Side-chain substitutions in a minibinder against flagellar FliJ

This site on the flagellar FliJ protein from Nocardioides poses a mixed chemical problem. Its largely helical surface sets positively charged arginines, which are at home in water, beside nonpolar residues, and a 66-residue minibinder has to accommodate both.

Target sequence: MTRRPHPADRGLGAVARVREVRERDSRLGLVAALHDLRAREARVGELEAALREHGSFVSGDMSTFVALRESLTALREELVADRARLDVARSMAVEADGRWQSDRSRLGAVEGLLERRADERRVERRRADDKDMDEVASQGWLRRSTAEGGAA

Starting binder: MTKEEVKILRDALIDLVQDASDDALELFLKQLFDVIDEDGSDDEDTKKLRAMAEKEKAILEARMAQ

Predicted starting complex, target first:
Amino acid sequence: MTRRPHPADRGLGAVARVREVRERDSRLGLVAALHDLRAREARVGELEAALREHGSFVSGDMSTFVALRESLTALREELVADRARLDVARSMAVEADGRWQSDRSRLGAVEGLLERRADERRVERRRADDKDMDEVASQGWLRRSTAEGGAA
Amino acid sequence: MTKEEVKILRDALIDLVQDASDDALELFLKQLFDVIDEDGSDDEDTKKLRAMAEKEKAILEARMAQ
């Protein structure tokens, strides 16, 4: 024998379980997209810092200058590529956030509906209890009225 | 939708058709169509679930019109 959920909400409960799975999956997708975005930001920042440090070097012999220039050319090419990857990661994060926000909203709507229906059941129980109290009071009033009428 | 998701929703639909008030079934069907439309899949399991839900909606609407 197990405690059963409210029978009137079995169907909505099933919808909520499905929406919970979807919200979790999109949330994990957002976490993954944000993790990738952070990695791309860090990589671009490393390349930008490397260019700042090496781009200000203006002294040394000719062989050092030639090697530095070729290294800076390679860094600039890599930075262009990694900035493109960063732009893609940003787009992916925006899309993942949109999917998660939508799933969260839909889950919240079903949860809110379930909460309202549970509250309505609590209100109906209270009304039934109040009606029982009023009926007892009304019966007591009737008994008093009958007894007073019989008393001369 | 995943096979697990379809199974959960199909089982709930069957249970409600057999045991639920017309109001509870109507509310579930509205939510079920929302879930199916949000999903957008056209795999066989999702199509069968939609077809089943449409059939039960038509039966319910005919019953409530009387």

Every structure and every verdict on binding here is computed rather than measured. Each variant is compared with the parent sequence, the best design so far, which changes only when a variant outranks it. Residues belong to the binder unless marked as the target's.

How should the variant with glutamate in place of Asp15 and threonine in place of Leu16 rank against the starting binder?

Prediction: Above it, and it becomes the parent sequence. In helix 1, Asp15 only grazes target Arg10, whereas the longer glutamate packs against it and forms a salt bridge. Position 16 stays peripheral, and Val35 loses a backbone hydrogen bond to target Arg22. Either substitution could account for the gain.

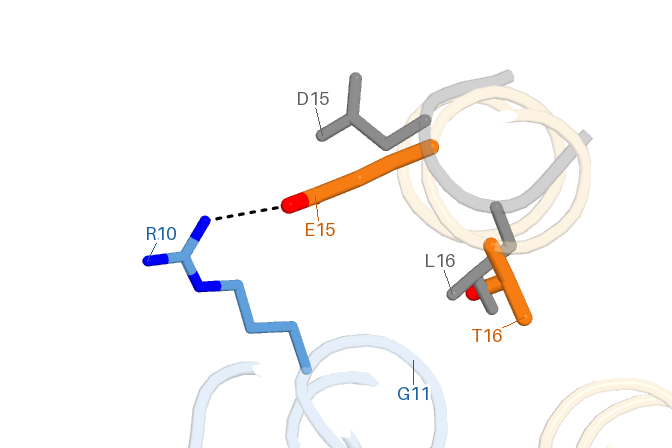
Glu15 and Thr16 near target Arg10 and Gly11, with old side chains gray, new ones orange and target residues blue. Only one of the repeated predictions is pictured each time, with dashes for its possible hydrogen bonds; the text goes by what most predictions agree on, which may be fewer bonds.

If built, would a variant with serine in place of Thr16 and tryptophan in place of Val35 beat the parent sequence?

Prediction: Probably not; it would fall far short. No reliable pose emerges. In helix 2, Val35 lightly touches target Val15, Val18, Arg19 and Arg22, so a bulky indole may crowd the interface.

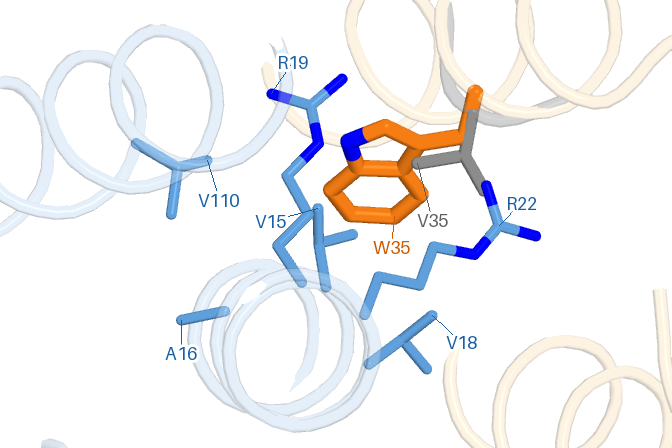
Tryptophan in place of Val35, overlaid on the earlier pose near target Val15, Val18, Arg19 and Arg22.

Is the variant with alanine in place of Asp34 and phenylalanine in place of Glu38 a stronger binder?

Prediction: No, it is much weaker. Asp34 only brushes target Arg19, but Glu38 forms salt bridges with target Arg19, Arg22 and Arg106. The variant cannot be placed with confidence, plausibly because helix 2 loses two acids facing this positive cluster.

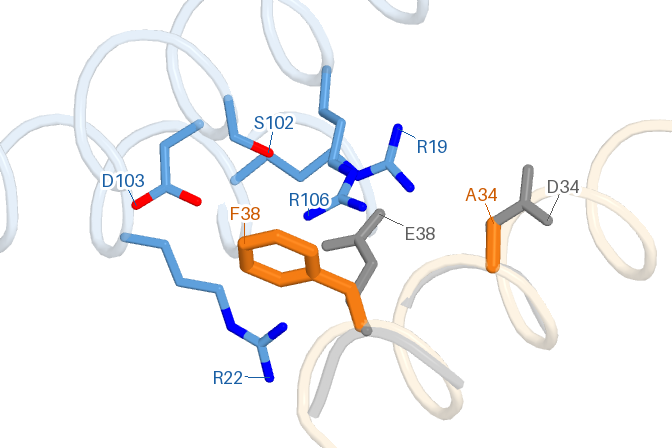
Ala34 and Phe38, superimposed on the earlier pose near target Arg19, Arg22 and Arg106.

With lysine in place of Leu9 and phenylalanine in place of Leu27, is binding tightened or loosened?

Prediction: Greatly loosened, by the look of it. Leu9 rests against target Val15 and Val18, and Leu27 against target Leu12, Leu113 and Arg117. The new pose is uncertain, but a positive lysine probably suits neither the valines nor the surrounding arginines.

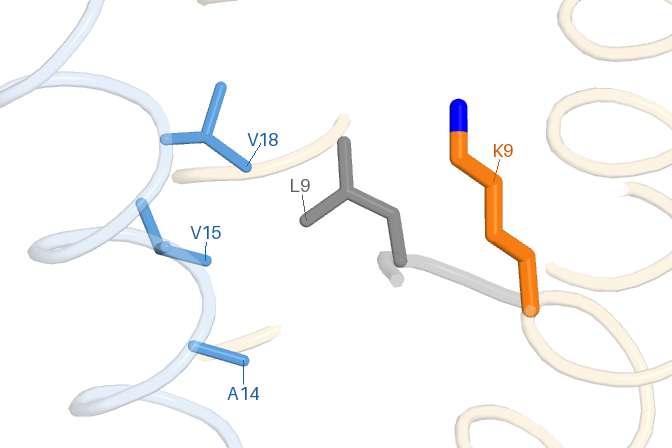
Lysine in place of Leu9, laid onto the earlier pose beside target Ala14, Val15 and Val18.

Where does the variant with threonine in place of Ile8 and proline in place of Leu9 rank?

Prediction: Far below the parent sequence, with no dependable pose. Ile8 makes only glancing contacts here, while Leu9 covers target Val15 and Val18. Proline lacks a backbone amide hydrogen and may distort helix 1 as well as sacrificing that packing.

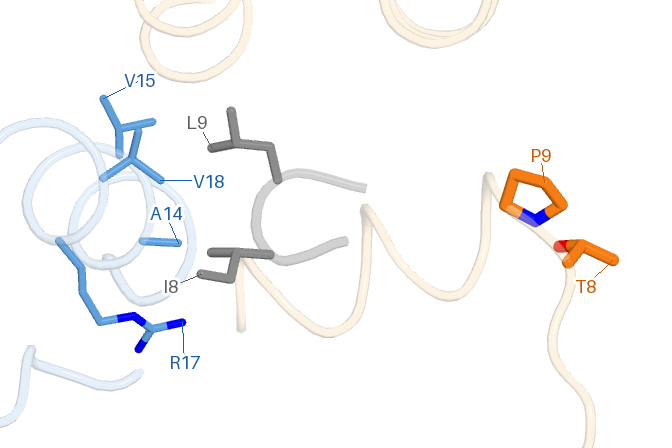
Thr8 and Pro9, overlaid on the earlier pose near target Ala14, Val15, Arg17 and Val18.

Would a variant with aspartate in place of Glu5 and tyrosine in place of Thr16 beat the parent sequence?

Prediction: Probably not; it would trail by a wide margin. Glu5 lies against target Val18 and pairs with target Arg22, while Thr16 skims target Gly11. Aspartate may be too short or tyrosine too large, though no trustworthy pose is available to tell.

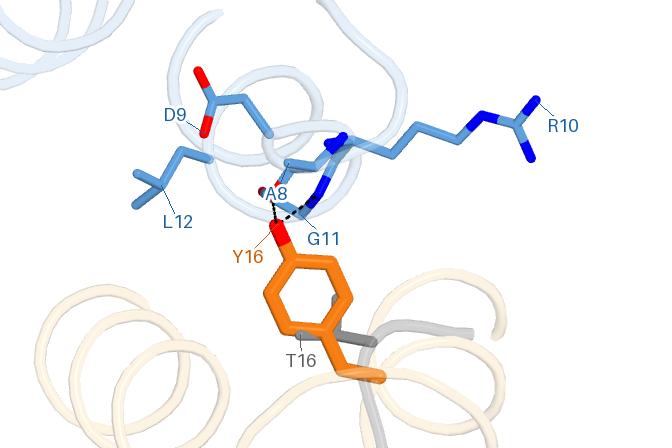
Tyrosine in place of Thr16, near target Arg10, Gly11 and Leu12.

Is the variant with serine in place of Glu5 and valine in place of Ala20 a stronger binder?

Prediction: No, it is far weaker, and its placement is unresolved. Ala20, in a loop, hardly meets target Ala8. The likelier cause is serine, which lacks the reach and charge that Glu5 offers target Val18 and Arg22.

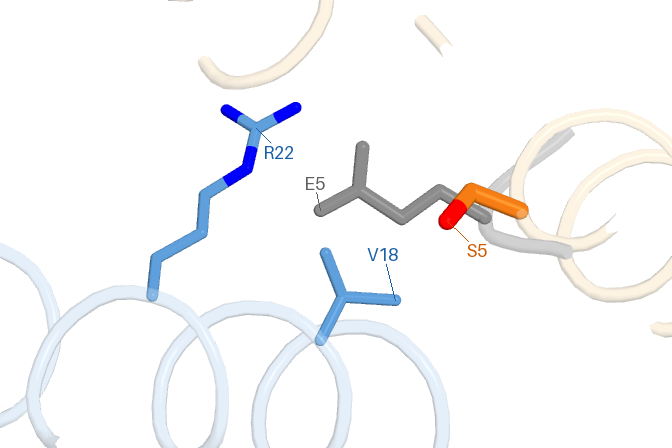
Serine in place of Glu5, set on the earlier pose beside target Val18 and Arg22.

With glutamine in place of Glu5 and asparagine in place of Phe28, is binding tightened or loosened?

Prediction: Seemingly neither, so the parent sequence stays. Gln5 keeps the packing on target Val18 but loses the salt bridge. Asn28 gives up the ring's contact with target Val15 and hydrogen-bonds to the backbone of target Ala8, Gly11 and Leu12. These bonds, with new contacts from Thr16, Ala20 and Val35, may offset the losses.

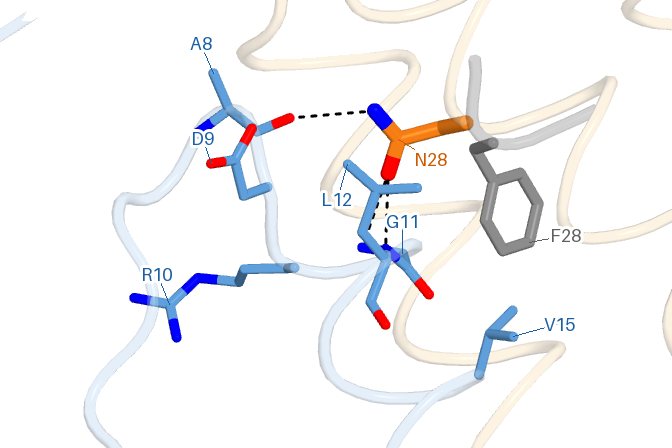
Asparagine in place of Phe28, near target Ala8, Gly11, Leu12 and Val15.

How should the variant with asparagine in place of Asp19 and serine in place of Asp39 be ranked?

Prediction: Above the parent sequence, and both substitutions carry forward. Position 19 has no persistent target contact before or after, and Ser39 gives up a salt bridge to target Arg22. The contacts do not explain this gain.

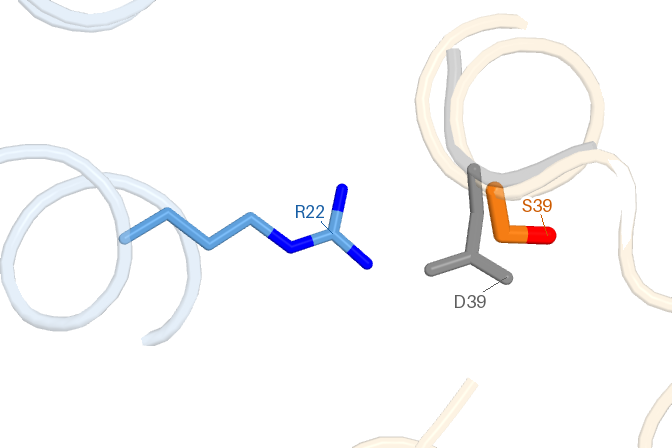
Serine in place of Asp39, beside target Arg22.

If built, would a variant with glutamine in place of Ala12 and alanine in place of Gln31 outdo the parent sequence?

Prediction: Probably not; it would fall far behind, with no convincing pose. Ala12 sits lightly by target Gly11 and Ala14, where glutamine may not fit. Gln31 packs against target Leu12 and Val15, which alanine probably cannot cover.

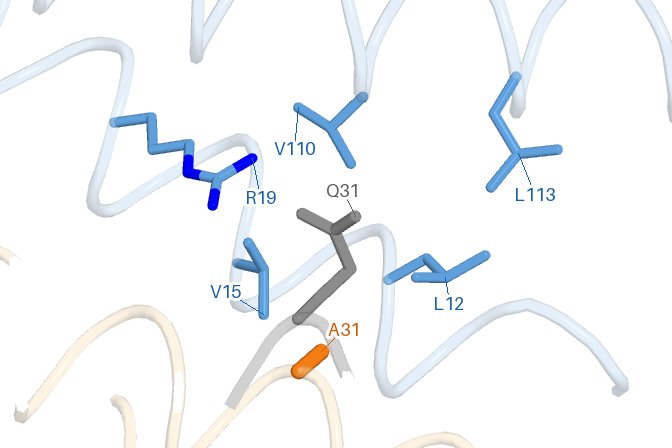
Alanine in place of Gln31, near target Leu12, Val15 and Leu113.

Is the variant with glutamine in place of Ala20 and alanine in place of Phe28 a stronger binder?

Prediction: No, it is much weaker. Phe28 covers target Gly11 and Val15, but alanine reaches only the glycine, and Glu38 loses its bridge to target Arg22. These losses apparently outweigh several new contacts, including a hydrogen bond from Gln20 to the backbone of target Pro7.

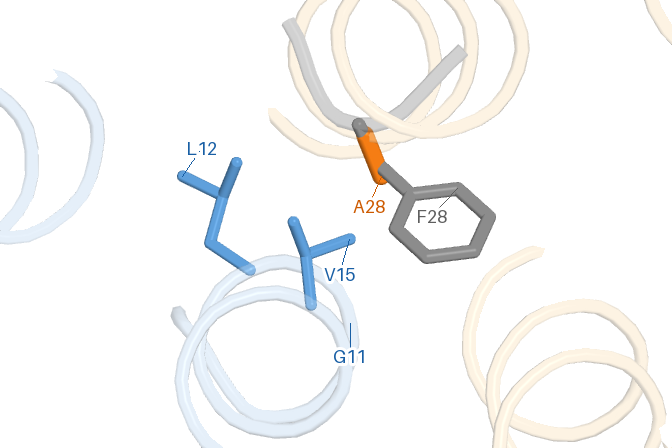
Alanine in place of Phe28, near target Gly11, Leu12 and Val15.

With aspartate in place of Glu15 and alanine in place of Leu27, is binding tightened or loosened?

Prediction: Tightened, by the look of it, giving a new parent sequence. The restored Asp15 keeps the salt bridge to target Arg10. Ala27 surrenders leucine's packing on target Leu113 and Arg117, while Gln31 gains contact with that same Leu113. The smaller residue may let helix 2 settle differently, though its effect is not isolated.

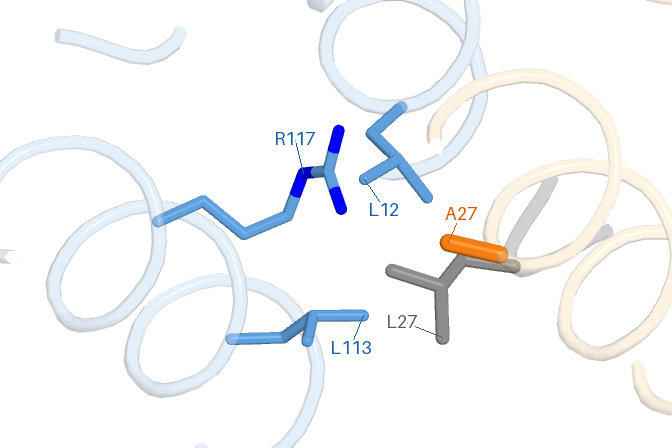
Alanine in place of Leu27, near target Leu12, Leu113 and Arg117.

Where does the variant with glutamate in place of Val35 and aspartate in place of Glu38 rank?

Prediction: Level with the parent sequence, which is retained. The shorter Asp38 keeps only target Arg106 of its three partners, but Glu35 bridges all three from a previously marginal position, and Asp34 gains bridges too. Neighboring acids seem able to share the job.

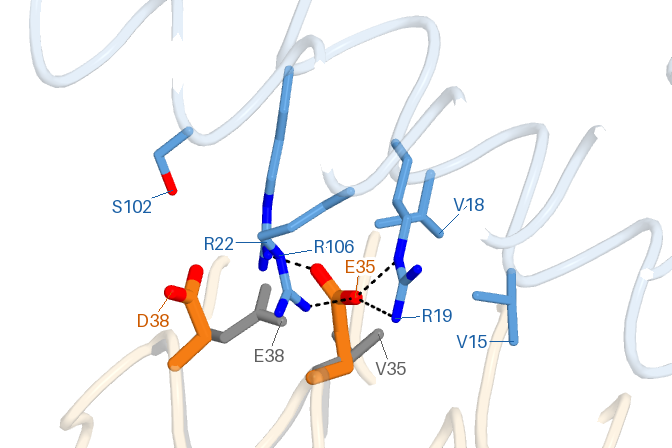
Glu35 and Asp38, near target Arg19, Arg22 and Arg106.

Would a variant with glutamate in place of Asp23 and histidine in place of Glu38 beat the parent sequence?

Prediction: Probably not; it would fall far short. Either acid at position 23 pairs with target Arg117. His38 trades glutamate's salt bridges for hydrogen bonds to target Arg22 and Arg106, and Glu5 loses its bridge. New bridges from Asp34 apparently cannot make up for the missing charge.

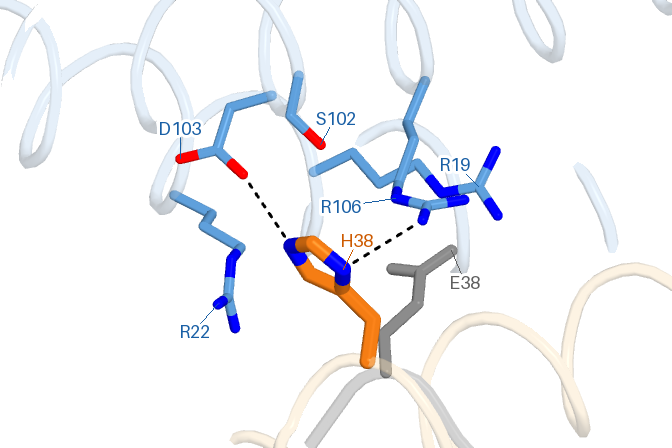
Histidine in place of Glu38, near target Arg19, Arg22 and Arg106.

Is the variant with valine in place of Glu5 and leucine in place of Ile8 a stronger binder?

Prediction: No, it is far weaker and has no settled pose. Valine cannot reproduce the Glu5 bridge to target Arg22, and leucine's different branching may fit target Ala14 and Val18 less well than Ile8 does.

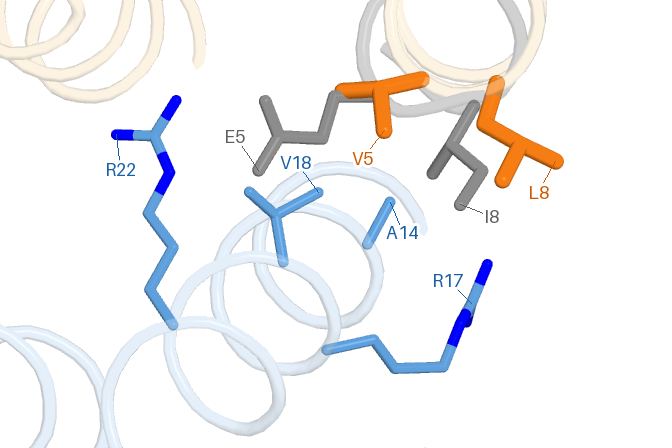
Val5 and Leu8, overlaid on the earlier pose near target Ala14, Val18 and Arg22.

With glycine in place of Met1 and leucine in place of Glu38, is binding tightened or loosened?

Prediction: Loosened, it appears. The chain's first residue loses only a faint contact with target Arg22. Leu38 still packs against target Arg106 but forms no salt bridges, suggesting that packing alone is insufficient here.

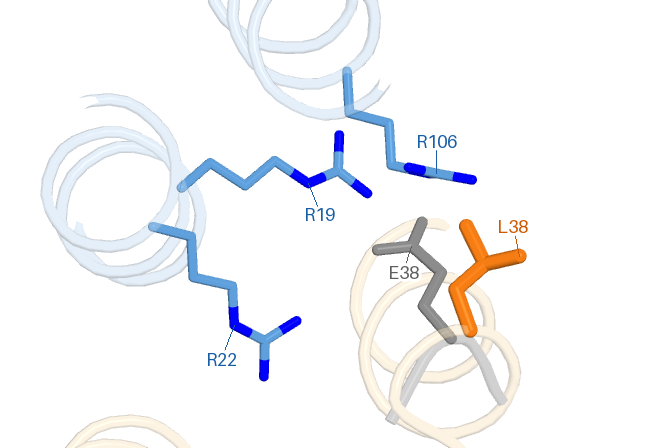
Leucine in place of Glu38, near target Arg19, Arg22 and Arg106.

How should the variant with asparagine in place of Gln31 and alanine in place of Val35 be ranked?

Prediction: Far below the parent sequence. Asn31 still meets target Leu12 and Val15 but no longer reaches target Leu113. Ala35 exchanges valine's light contacts for a backbone hydrogen bond to target Arg22. Thinner packing may contribute, though the contacts only partly explain so large a drop.

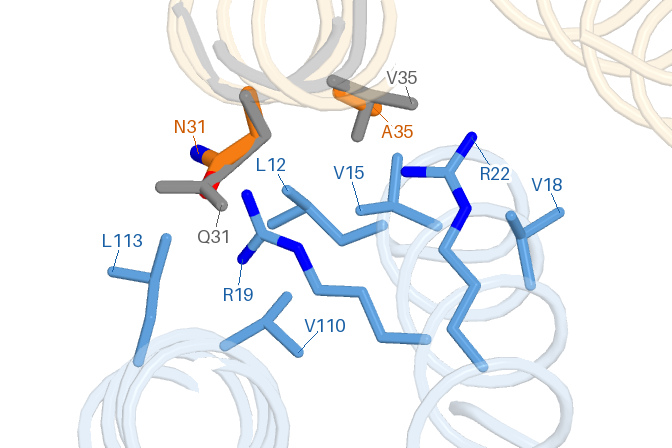
Asn31 and Ala35, near target Leu12, Val15, Arg22 and Leu113.

The best design overall carries Thr16, Asn19, Ala27 and Ser39, with position 15 back at aspartate. It is predicted to bind far better than the start, through a confidently modelled interface.

Final binder: MTKEEVKILRDALIDTVQNASDDALEAFLKQLFDVIDESGSDDEDTKKLRAMAEKEKAILEARMAQ

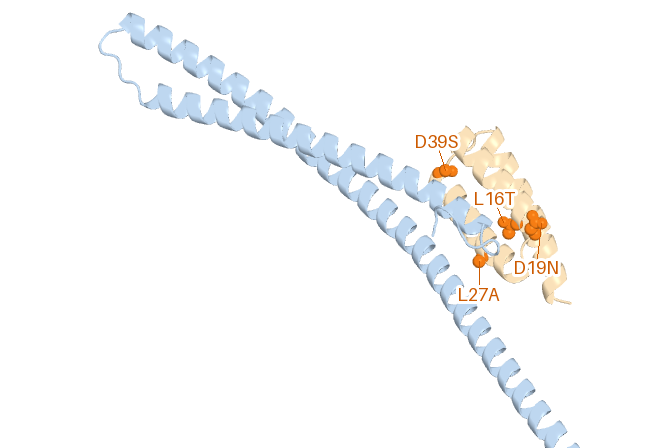
The final complex, with the target pale blue, the binder pale orange and side chains that differ from the start as orange spheres.

The predictions favor a packed central strip flanked by well-placed acids. Nonpolar Ile8, Leu9 and Phe28 cover target Gly11, Ala14, Val15 and Val18, while Gln31 has the length to span target Leu12, Val15 and Leu113. Glu38 engages target Arg19, Arg22 and Arg106, and Glu5, Asp15 and Asp23 pair with target Arg22, Arg10 and Arg117, respectively. Gln5 with Asn28, or Glu35 with Asp38, are comparable alternatives. Small residues suffice at positions 27 and 39, and neither 19 nor 39 needs an acid.

Because the substitutions come in pairs, the cautions are inferences. The predictions disfavor removing the acid at position 38, shortening 5 or 31, reducing 28 to alanine, putting lysine or proline at 9, and adding much bulk at 12, 16 or 35.